# Mutations in a minibinder against a bacterial DUF86 domain-containing protein

The target is a bacterial DUF86 domain-containing protein.

Target sequence: MRTDRLYLADITEAAEDIQRFIGTTTENEFVGHDMMKSAVLQKLMVIGEAASRISAELTARHPEIPWRDIAGFRNIAVHAYFSVDWRIVWATATKDVPALAEQILALQH

Starting binder sequence: MITEEQKELIDELAKRVREVPEKGDYANLRALLDYDKIKRHGLGEDKEDLTVEELKEMLRRYPR

Structure prediction before any mutation:
């Protein structure tokens, strides 16, 4: 419960960092930006690690959030750097991550 | 070590995953994970090969 709160905060903080890193960057600029791509991928791994550590009690109460899929991010940065499609990473970072952050914030109300 | 059938399914799956439309239902997140998995299998990097049945199940997530 208290520990879950820390992991939820880790997720929202990493999601905010991704938005800050990207800023007004376009998709085409992103896919050619090695430093930004690495930073975004690292933040996705942080989100995955935090999601993997959230208690079964909390995840059972919120089945609308795909906790198992989100936890899968922890493996992407370590094993998949050369195999990911960076346009899909872009779509994930700009669409799904903000939606996740919104749902995580809503859990606290 | 992958069969010709597996290779054809991997190639088709990779094409469909890259064509995922923008959606607010975590579709991009799933596409990212699926593409990584099939790409690593296509390169022979994973210890366990995806079966034809598993590849066909994944294809159902990306209908034409």
């Amino acid at each position: 419960m208290r520990t879950d709160r820390l992991y939820l905060a880790d997720i929202t903080e990493a999601a905010e960092d991704i938005q800050r890193f990207i800023g007004t960057t376009t998709e085409n600029e992103f896919v050619g930006h090695d430093m930004m791509k690495s930073a975004v991928l690292q933040k996705l791994m942080v989100i995955g690690e935090a999601a993997s550590r959230i208690s079964a009690e909390l995840t059972a109460r919120h089945p609308e959030i795909p906790w198992r899929d989100i936890a899968g991010f922890r493996n992407i940065a370590v094993h998949a750097y050369f195999s990911v499609d960076w346009r899909i990473v872009w779509a994930t970072a700009t669409k799904d991550v903000p939606a996740l952050a919104e749902q995580i914030l809503a859990l606290q109300h | 070590m992958i069969t010709e059938e597996q290779k054809e399914l991997i190639d088709e799956l990779a094409k469909r995953v890259r064509e995922v439309p923008e959606k607010g239902d975590y579709a991009n997140l799933r596409a990212l994970l699926d593409y990584d998995k099939i790409k690593r299998h296509g390169l022979g990097e994973d210890k366990e090969d995806l079966t034809v049945e598993e590849l066909k199940e994944m294809l159902r997530r990306y209908p034409r």

All structures and binding outcomes here are computed predictions, and none has been measured experimentally.

(1) Relative to the starting design, which is the current lead, a binder with tyrosine in place of Asn28 and leucine in place of Tyr35 is predicted to bind far worse. No reliable pose emerges. In the lead, Asn28 hydrogen-bonds to the target's Thr92 and Asp96, while Tyr35 rests against target Val84, Asp85 and Ile88. Either mutation could be responsible.

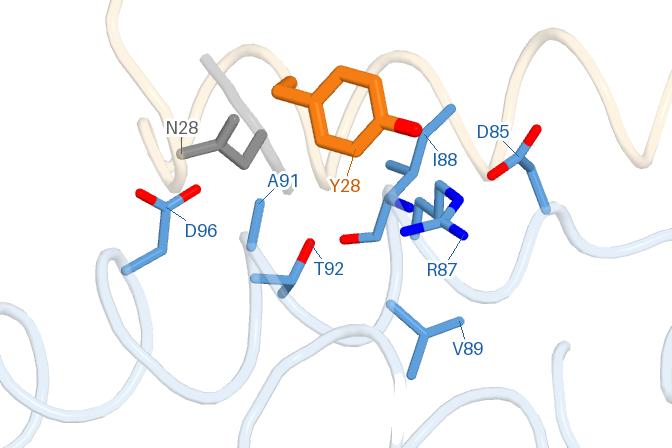
Tyrosine in place of Asn28, overlaid on the earlier pose near target Thr92 and Asp96, with the old side chain gray, the new one orange and target residues blue. The close-ups each come from a single predicted structure, whose polar contacts are dashed; the discussion ignores those that don't recur across predictions.

(2) The binder bearing glutamate in place of Asn28 and alanine in place of Leu29 is expected to hold the target far less well than the lead. Its placement is uncertain. Glutamate would bring negative charge near the target's Asp96, and alanine would give up much of the leucine's hydrophobic contact with target Ile70 and Phe73.

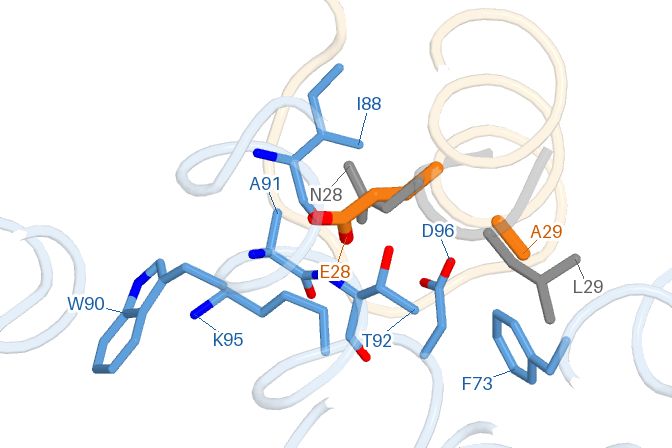
Glutamate in place of Asn28 and alanine in place of Leu29, overlaid on the earlier pose near target Phe73, Thr92 and Asp96.

(3) Predicted affinity for the candidate with leucine in place of Lys39 goes down. Both side chains touch the target's Ser83, but binder Asp36 loses its hydrogen bond to that serine, while binder Leu32 gains contact with target Ile76. A long, polar side chain may suit this spot better.

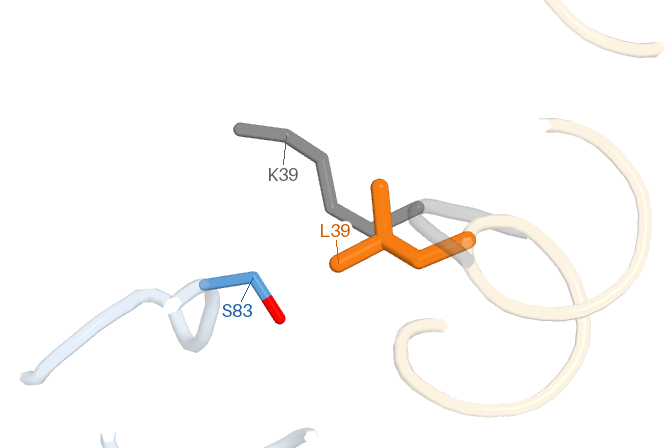
Leucine in place of Lys39, beside target Ser83.

(4) With proline in place of Arg30, serine in place of Arg40 and aspartate in place of Glu54, the candidate is modelled as a far worse binder than the lead. It finds no dependable pose. Arg30, which forms a salt bridge with the target's Asp69, seems the likeliest loss, since Arg40 only grazes target His79 and Glu54 has no consistent contact.

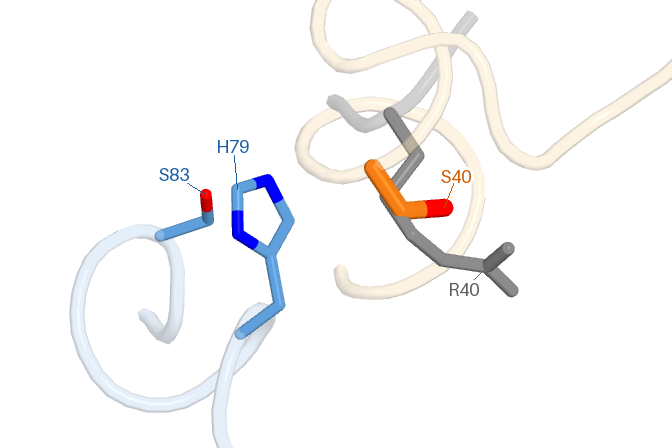
Serine in place of Arg40, near target His79 and Ser83.

(5) Against the lead, proline in place of Arg30 alone is predicted to bind far worse. The pose is again unresolved, so this mutation is enough to account for the previous result. Proline cannot pair with the target's Asp69, and its lack of a backbone NH may also disturb the binder's second helix.

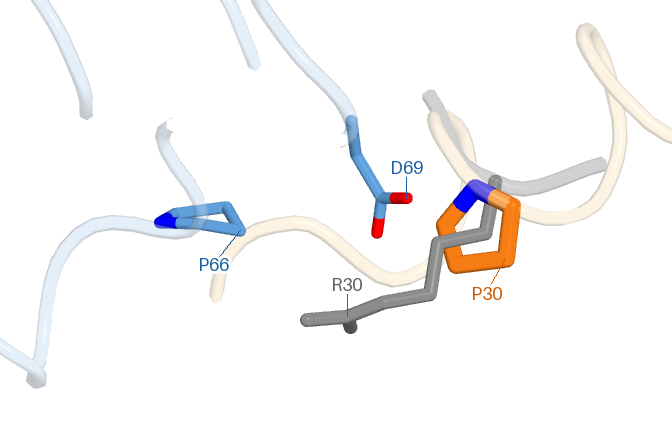
Proline in place of Arg30, near target Pro66 and Asp69.

(6) The binder carrying tyrosine in place of Asn28 and methionine in place of Leu33 is computed to attach far more weakly than the lead. No credible complex forms. Leu33 normally meets the target's Asp69, Gly72 and Ile76. The tyrosine, shared with candidate 1, may be too bulky beside target Ala91 and Thr92, though it is never tested alone.

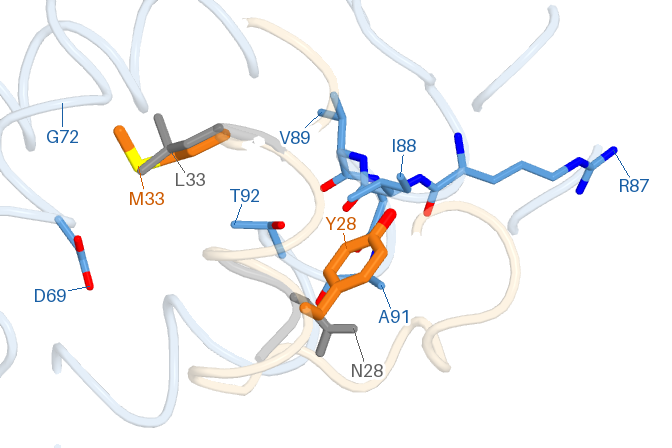
Tyrosine in place of Asn28 and methionine in place of Leu33, overlaid on the earlier pose near target Gly72, Ala91 and Thr92.

(7) Predicted affinity with aspartate in place of Glu22 and phenylalanine in place of Leu32 stays about the same. Asp22 keeps the salt bridge to the target's Lys95 but sits near the like charge of target Asp96. Phe32 reaches target Leu41, Leu44 and Ile76 while leaving Ile88, and binder Leu33 loses target Ile76. Gains and losses may cancel, and the lead is unchanged.

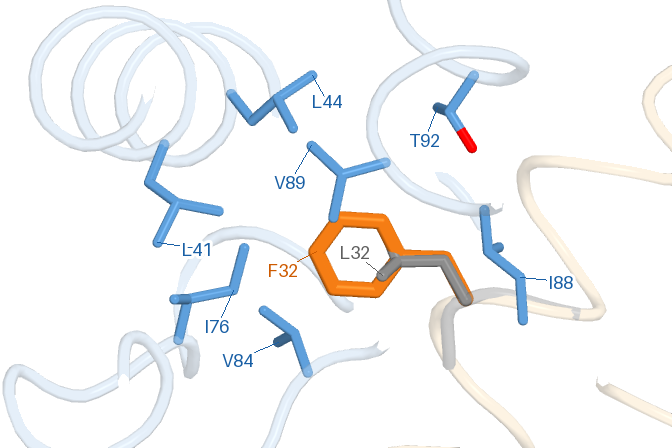
Phenylalanine in place of Leu32, among target Leu41, Leu44, Ile76 and Val84.

(8) With lysine in place of Arg30, isoleucine in place of Leu32 and valine in place of Arg40, the candidate is predicted to be a worse binder than the lead. Lys30 touches the target's Pro66 and Asp69 but makes no salt bridge, and Ile32 no longer reaches target Val84. These losses plausibly outweigh the firmer contact between Val40 and target His79.

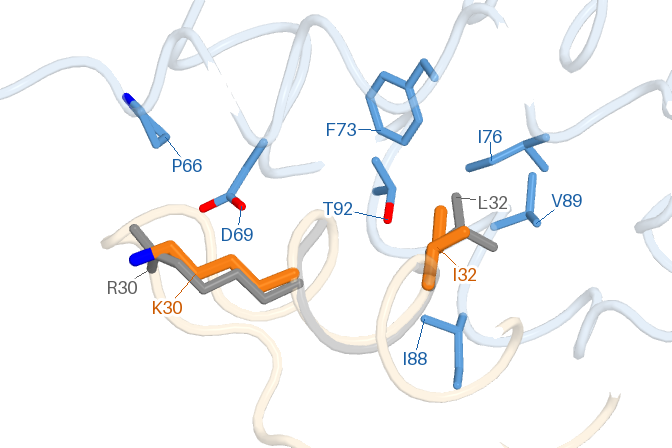
Lysine in place of Arg30 and isoleucine in place of Leu32, near target Asp69, Phe73 and Ile88.

(9) Compared with the lead, the combination of isoleucine in place of Ala27, histidine in place of Asn28 and leucine in place of Tyr35 is expected to bind far worse. It cannot be placed with confidence. Larger side chains at 27 and 28 might crowd the target's Asp96, and Leu35 removes an aromatic ring from target Val84 and Ile88.

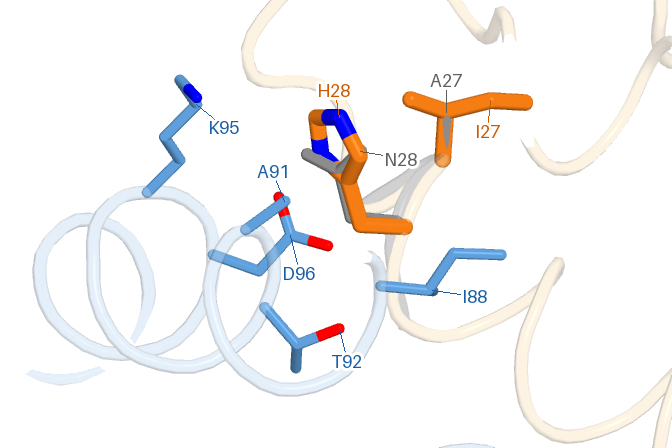
Isoleucine in place of Ala27 and histidine in place of Asn28, overlaid near target Thr92, Lys95 and Asp96.

(10) The binder with lysine in place of Arg18, asparagine in place of Tyr26 and leucine in place of Lys39 is predicted to grip the target far less well than the lead. Its pose is undetermined. Arg18 normally forms a salt bridge with the target's Asp85. Tyr26 lies against target Pro66 and Leu100 and hydrogen-bonds to Gln103, a span asparagine is probably too short to cover. Leu39 is already unfavorable alone.

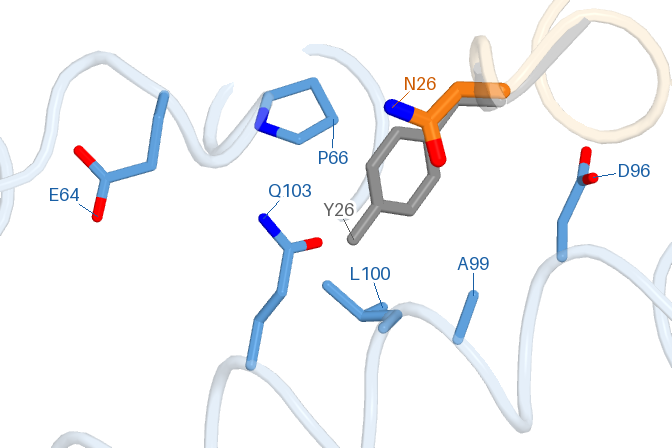
Asparagine in place of Tyr26, near target Pro66, Leu100 and Gln103.

(11) Predicted affinity with serine in place of Ala27 and phenylalanine in place of Tyr35 goes up. Phe35 keeps the tyrosine's contacts with the target's Val84, Asp85 and Ile88, so the hydroxyl appears dispensable. Ser27 still only brushes target Asp96, but that aspartate gains backbone hydrogen bonds with binder Asp25 and Tyr26. This may offset its lost side-chain bond with binder Asn28 and the nearby charge of Asp25. Neither mutation can be credited alone, and both enter the new lead.

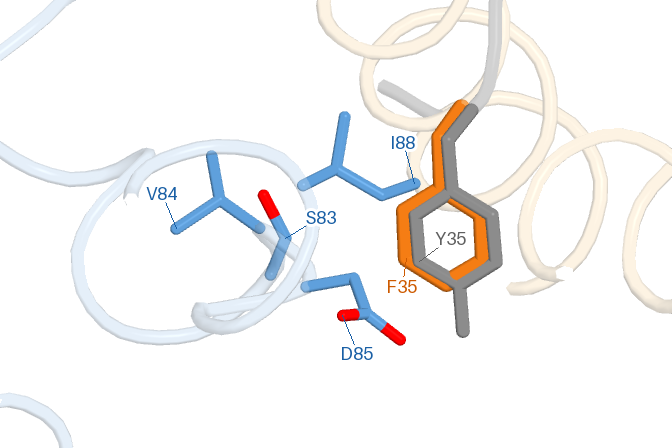
Phenylalanine in place of Tyr35, beside target Val84, Asp85 and Ile88.

(12) With glutamate in place of Lys23, lysine in place of Arg30 and tyrosine in place of Leu32, the candidate is computed to be a far worse binder than the current lead. No trustworthy pose results. Lys23 only skims the target's Lys95. Likelier causes are the loss of arginine beside target Asp69 and a polar hydroxyl introduced among target Phe73, Val84 and Val89.

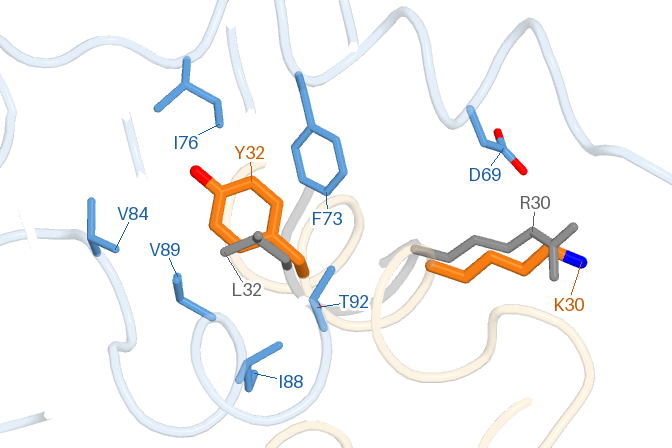
Lysine in place of Arg30 and tyrosine in place of Leu32, near target Asp69, Phe73 and Val89.

(13) Versus the lead, histidine in place of Asp36 is predicted to bind better. It retains the hydrogen bond to the target's Ser83 and adds contact with target Ala80, probably because its ring offers both a polar group and a packing surface. Binder Val17 and Ala31 now meet target Ile88, and Phe35 meets Ser83, although Leu32 loses target Val84. This candidate becomes the lead.

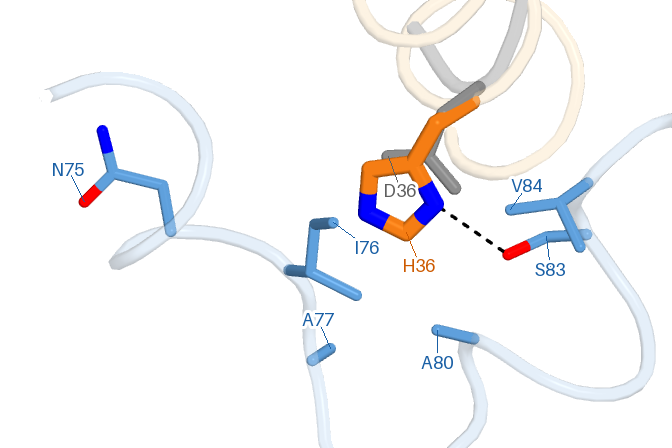
Histidine in place of Asp36, near target Ile76, Ala80 and Ser83.

(14) The binder bearing methionine in place of Leu29 is expected to hold the target about as well as the lead. Methionine keeps the target's Ile70, Phe73 and Asp96, and trades Asp69 for Val97 and Leu100. The pocket seems to accept more than one hydrophobic shape. Leucine stays in the lead.

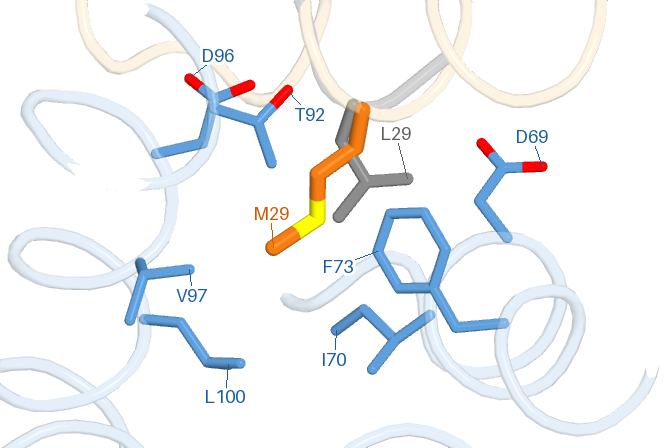
Methionine in place of Leu29, among target Ile70, Phe73, Val97 and Leu100.

(15) Predicted affinity with histidine in place of Pro21 and alanine in place of Asn28 falls sharply. The complex is poorly defined. Pro21 makes no lasting target contact but may shape the binder's loop. Asn28 bonds to the target's Thr92 and Asp96 through backbone hydrogen bonds, whose geometry its side chain may support.

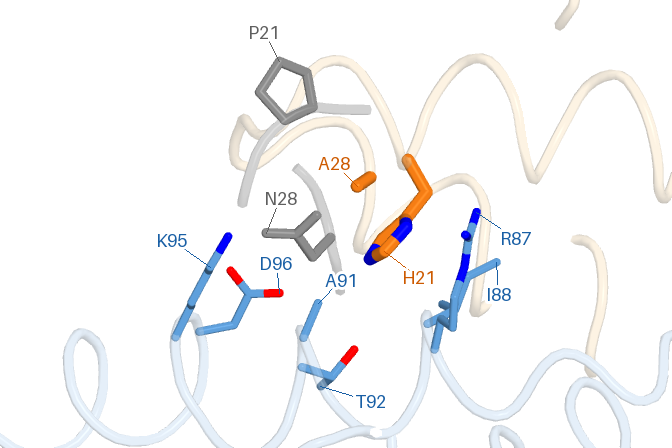
Histidine in place of Pro21 and alanine in place of Asn28, overlaid near target Ala91, Thr92 and Asp96.

(16) With isoleucine in place of Ala14, isoleucine in place of Leu29 and serine in place of Arg40, the candidate is modelled as a better binder than the lead. Ile29 reproduces the leucine's contacts, Ile14 stays clear of the target, and Ser40 only grazes the target's Ser83. Binder Val17 loosens from target Ile88. The contacts do not explain the gain, and all three mutations are carried forward.

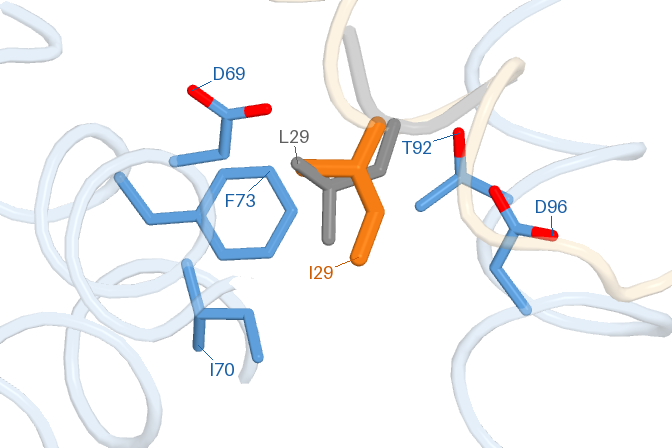
Isoleucine in place of Leu29, among target Asp69, Ile70, Phe73 and Asp96.

(17) Relative to the current lead, arginine in place of Lys39 is predicted to bind about equally well. It rests against the target's Ser83 as lysine does, consistent with a preference for a long, basic side chain here. The lead keeps lysine.

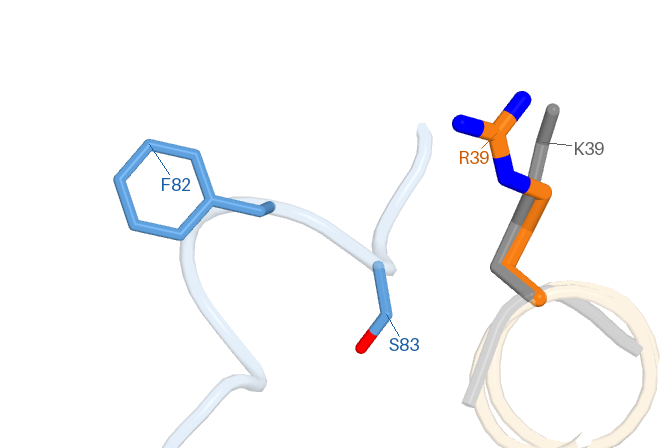
Arginine in place of Lys39, near target Phe82 and Ser83.

(18) The binder carrying isoleucine in place of Val17 and serine in place of Leu43 is computed to attach far more weakly than the lead. Ile17 still just brushes the target's Ile88, and Ser43 loses a marginal contact with target Ser83. Binder Glu22, Ala31 and Phe35 lose target Ala91, Ile88 and Ser83, respectively, though Leu32 gains Ile76. Altered packing within the binder may be shifting its contact face.

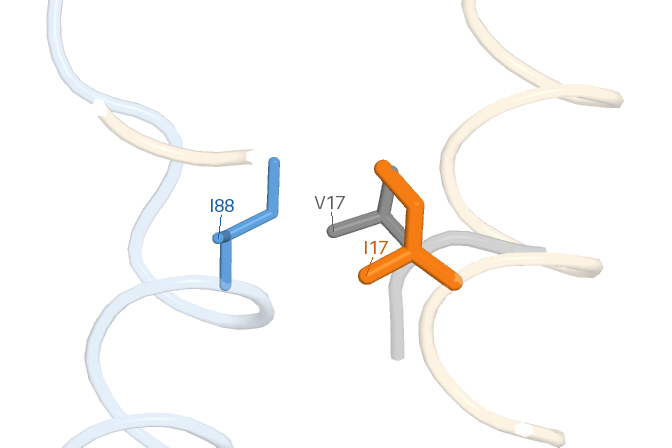
Isoleucine in place of Val17, near target Ile88, with the earlier binder overlaid on the new pose.

(19) Predicted affinity with phenylalanine in place of Leu33 drops steeply. Leucine contacts the target's Asp69, Gly72 and Phe73, whereas the ring keeps only Gly72, suggesting a poor fit to this surface. A new hydrogen bond from binder Tyr26 to the backbone of target Leu100 does not appear to compensate.

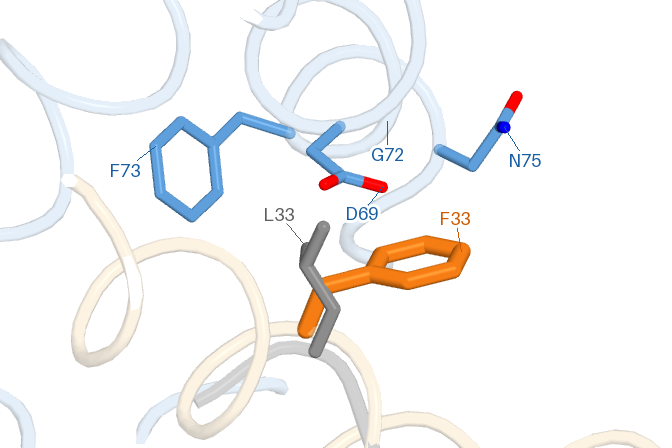
Phenylalanine in place of Leu33, near target Asp69, Gly72 and Phe73.

The best design overall is candidate 16, which has a confidently modelled interface and is predicted to bind far better than the start. It carries Ile14, Ser27, Ile29, Phe35, His36 and Ser40.

Final binder sequence: MITEEQKELIDELIKRVREVPEKGDYSNIRALLDFHKIKSHGLGEDKEDLTVEELKEMLRRYPR

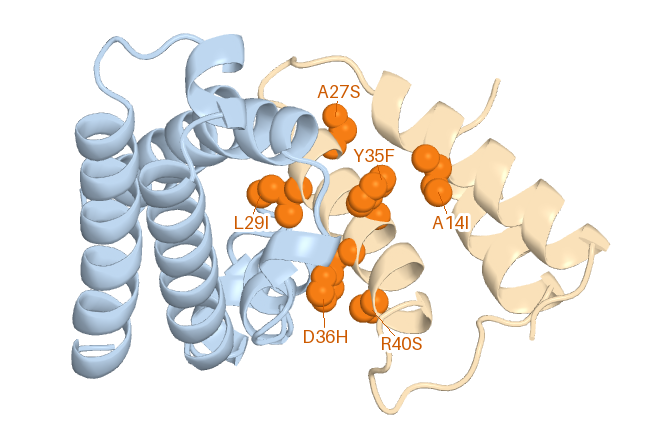
The final complex, with the target pale blue, the binder pale orange and side chains that differ from the start as orange spheres.

The predictions favor a hydrophobic center on the binder's second helix: isoleucine, leucine or methionine at 29 against target Ile70 and Phe73, leucine or possibly phenylalanine at 32 against Phe73 and Val89, leucine at 33 over Gly72, and phenylalanine at 35 against Val84 and Ile88. Around it, they favor Arg18 and Arg30 paired with target Asp85 and Asp69, Tyr26 reaching Leu100 and Gln103, Asn28 beside Thr92 and Asp96, and His36 and a basic residue at 39 beside Ser83.

Proline at 30, phenylalanine at 33 and leucine at 39 each lower predicted binding alone and are best avoided. Replacing Asn28 or Tyr26, or using lysine at 30, tyrosine at 32, leucine at 35, or isoleucine at 17 with serine at 43, also looks unfavorable, although that evidence comes only from combined mutations.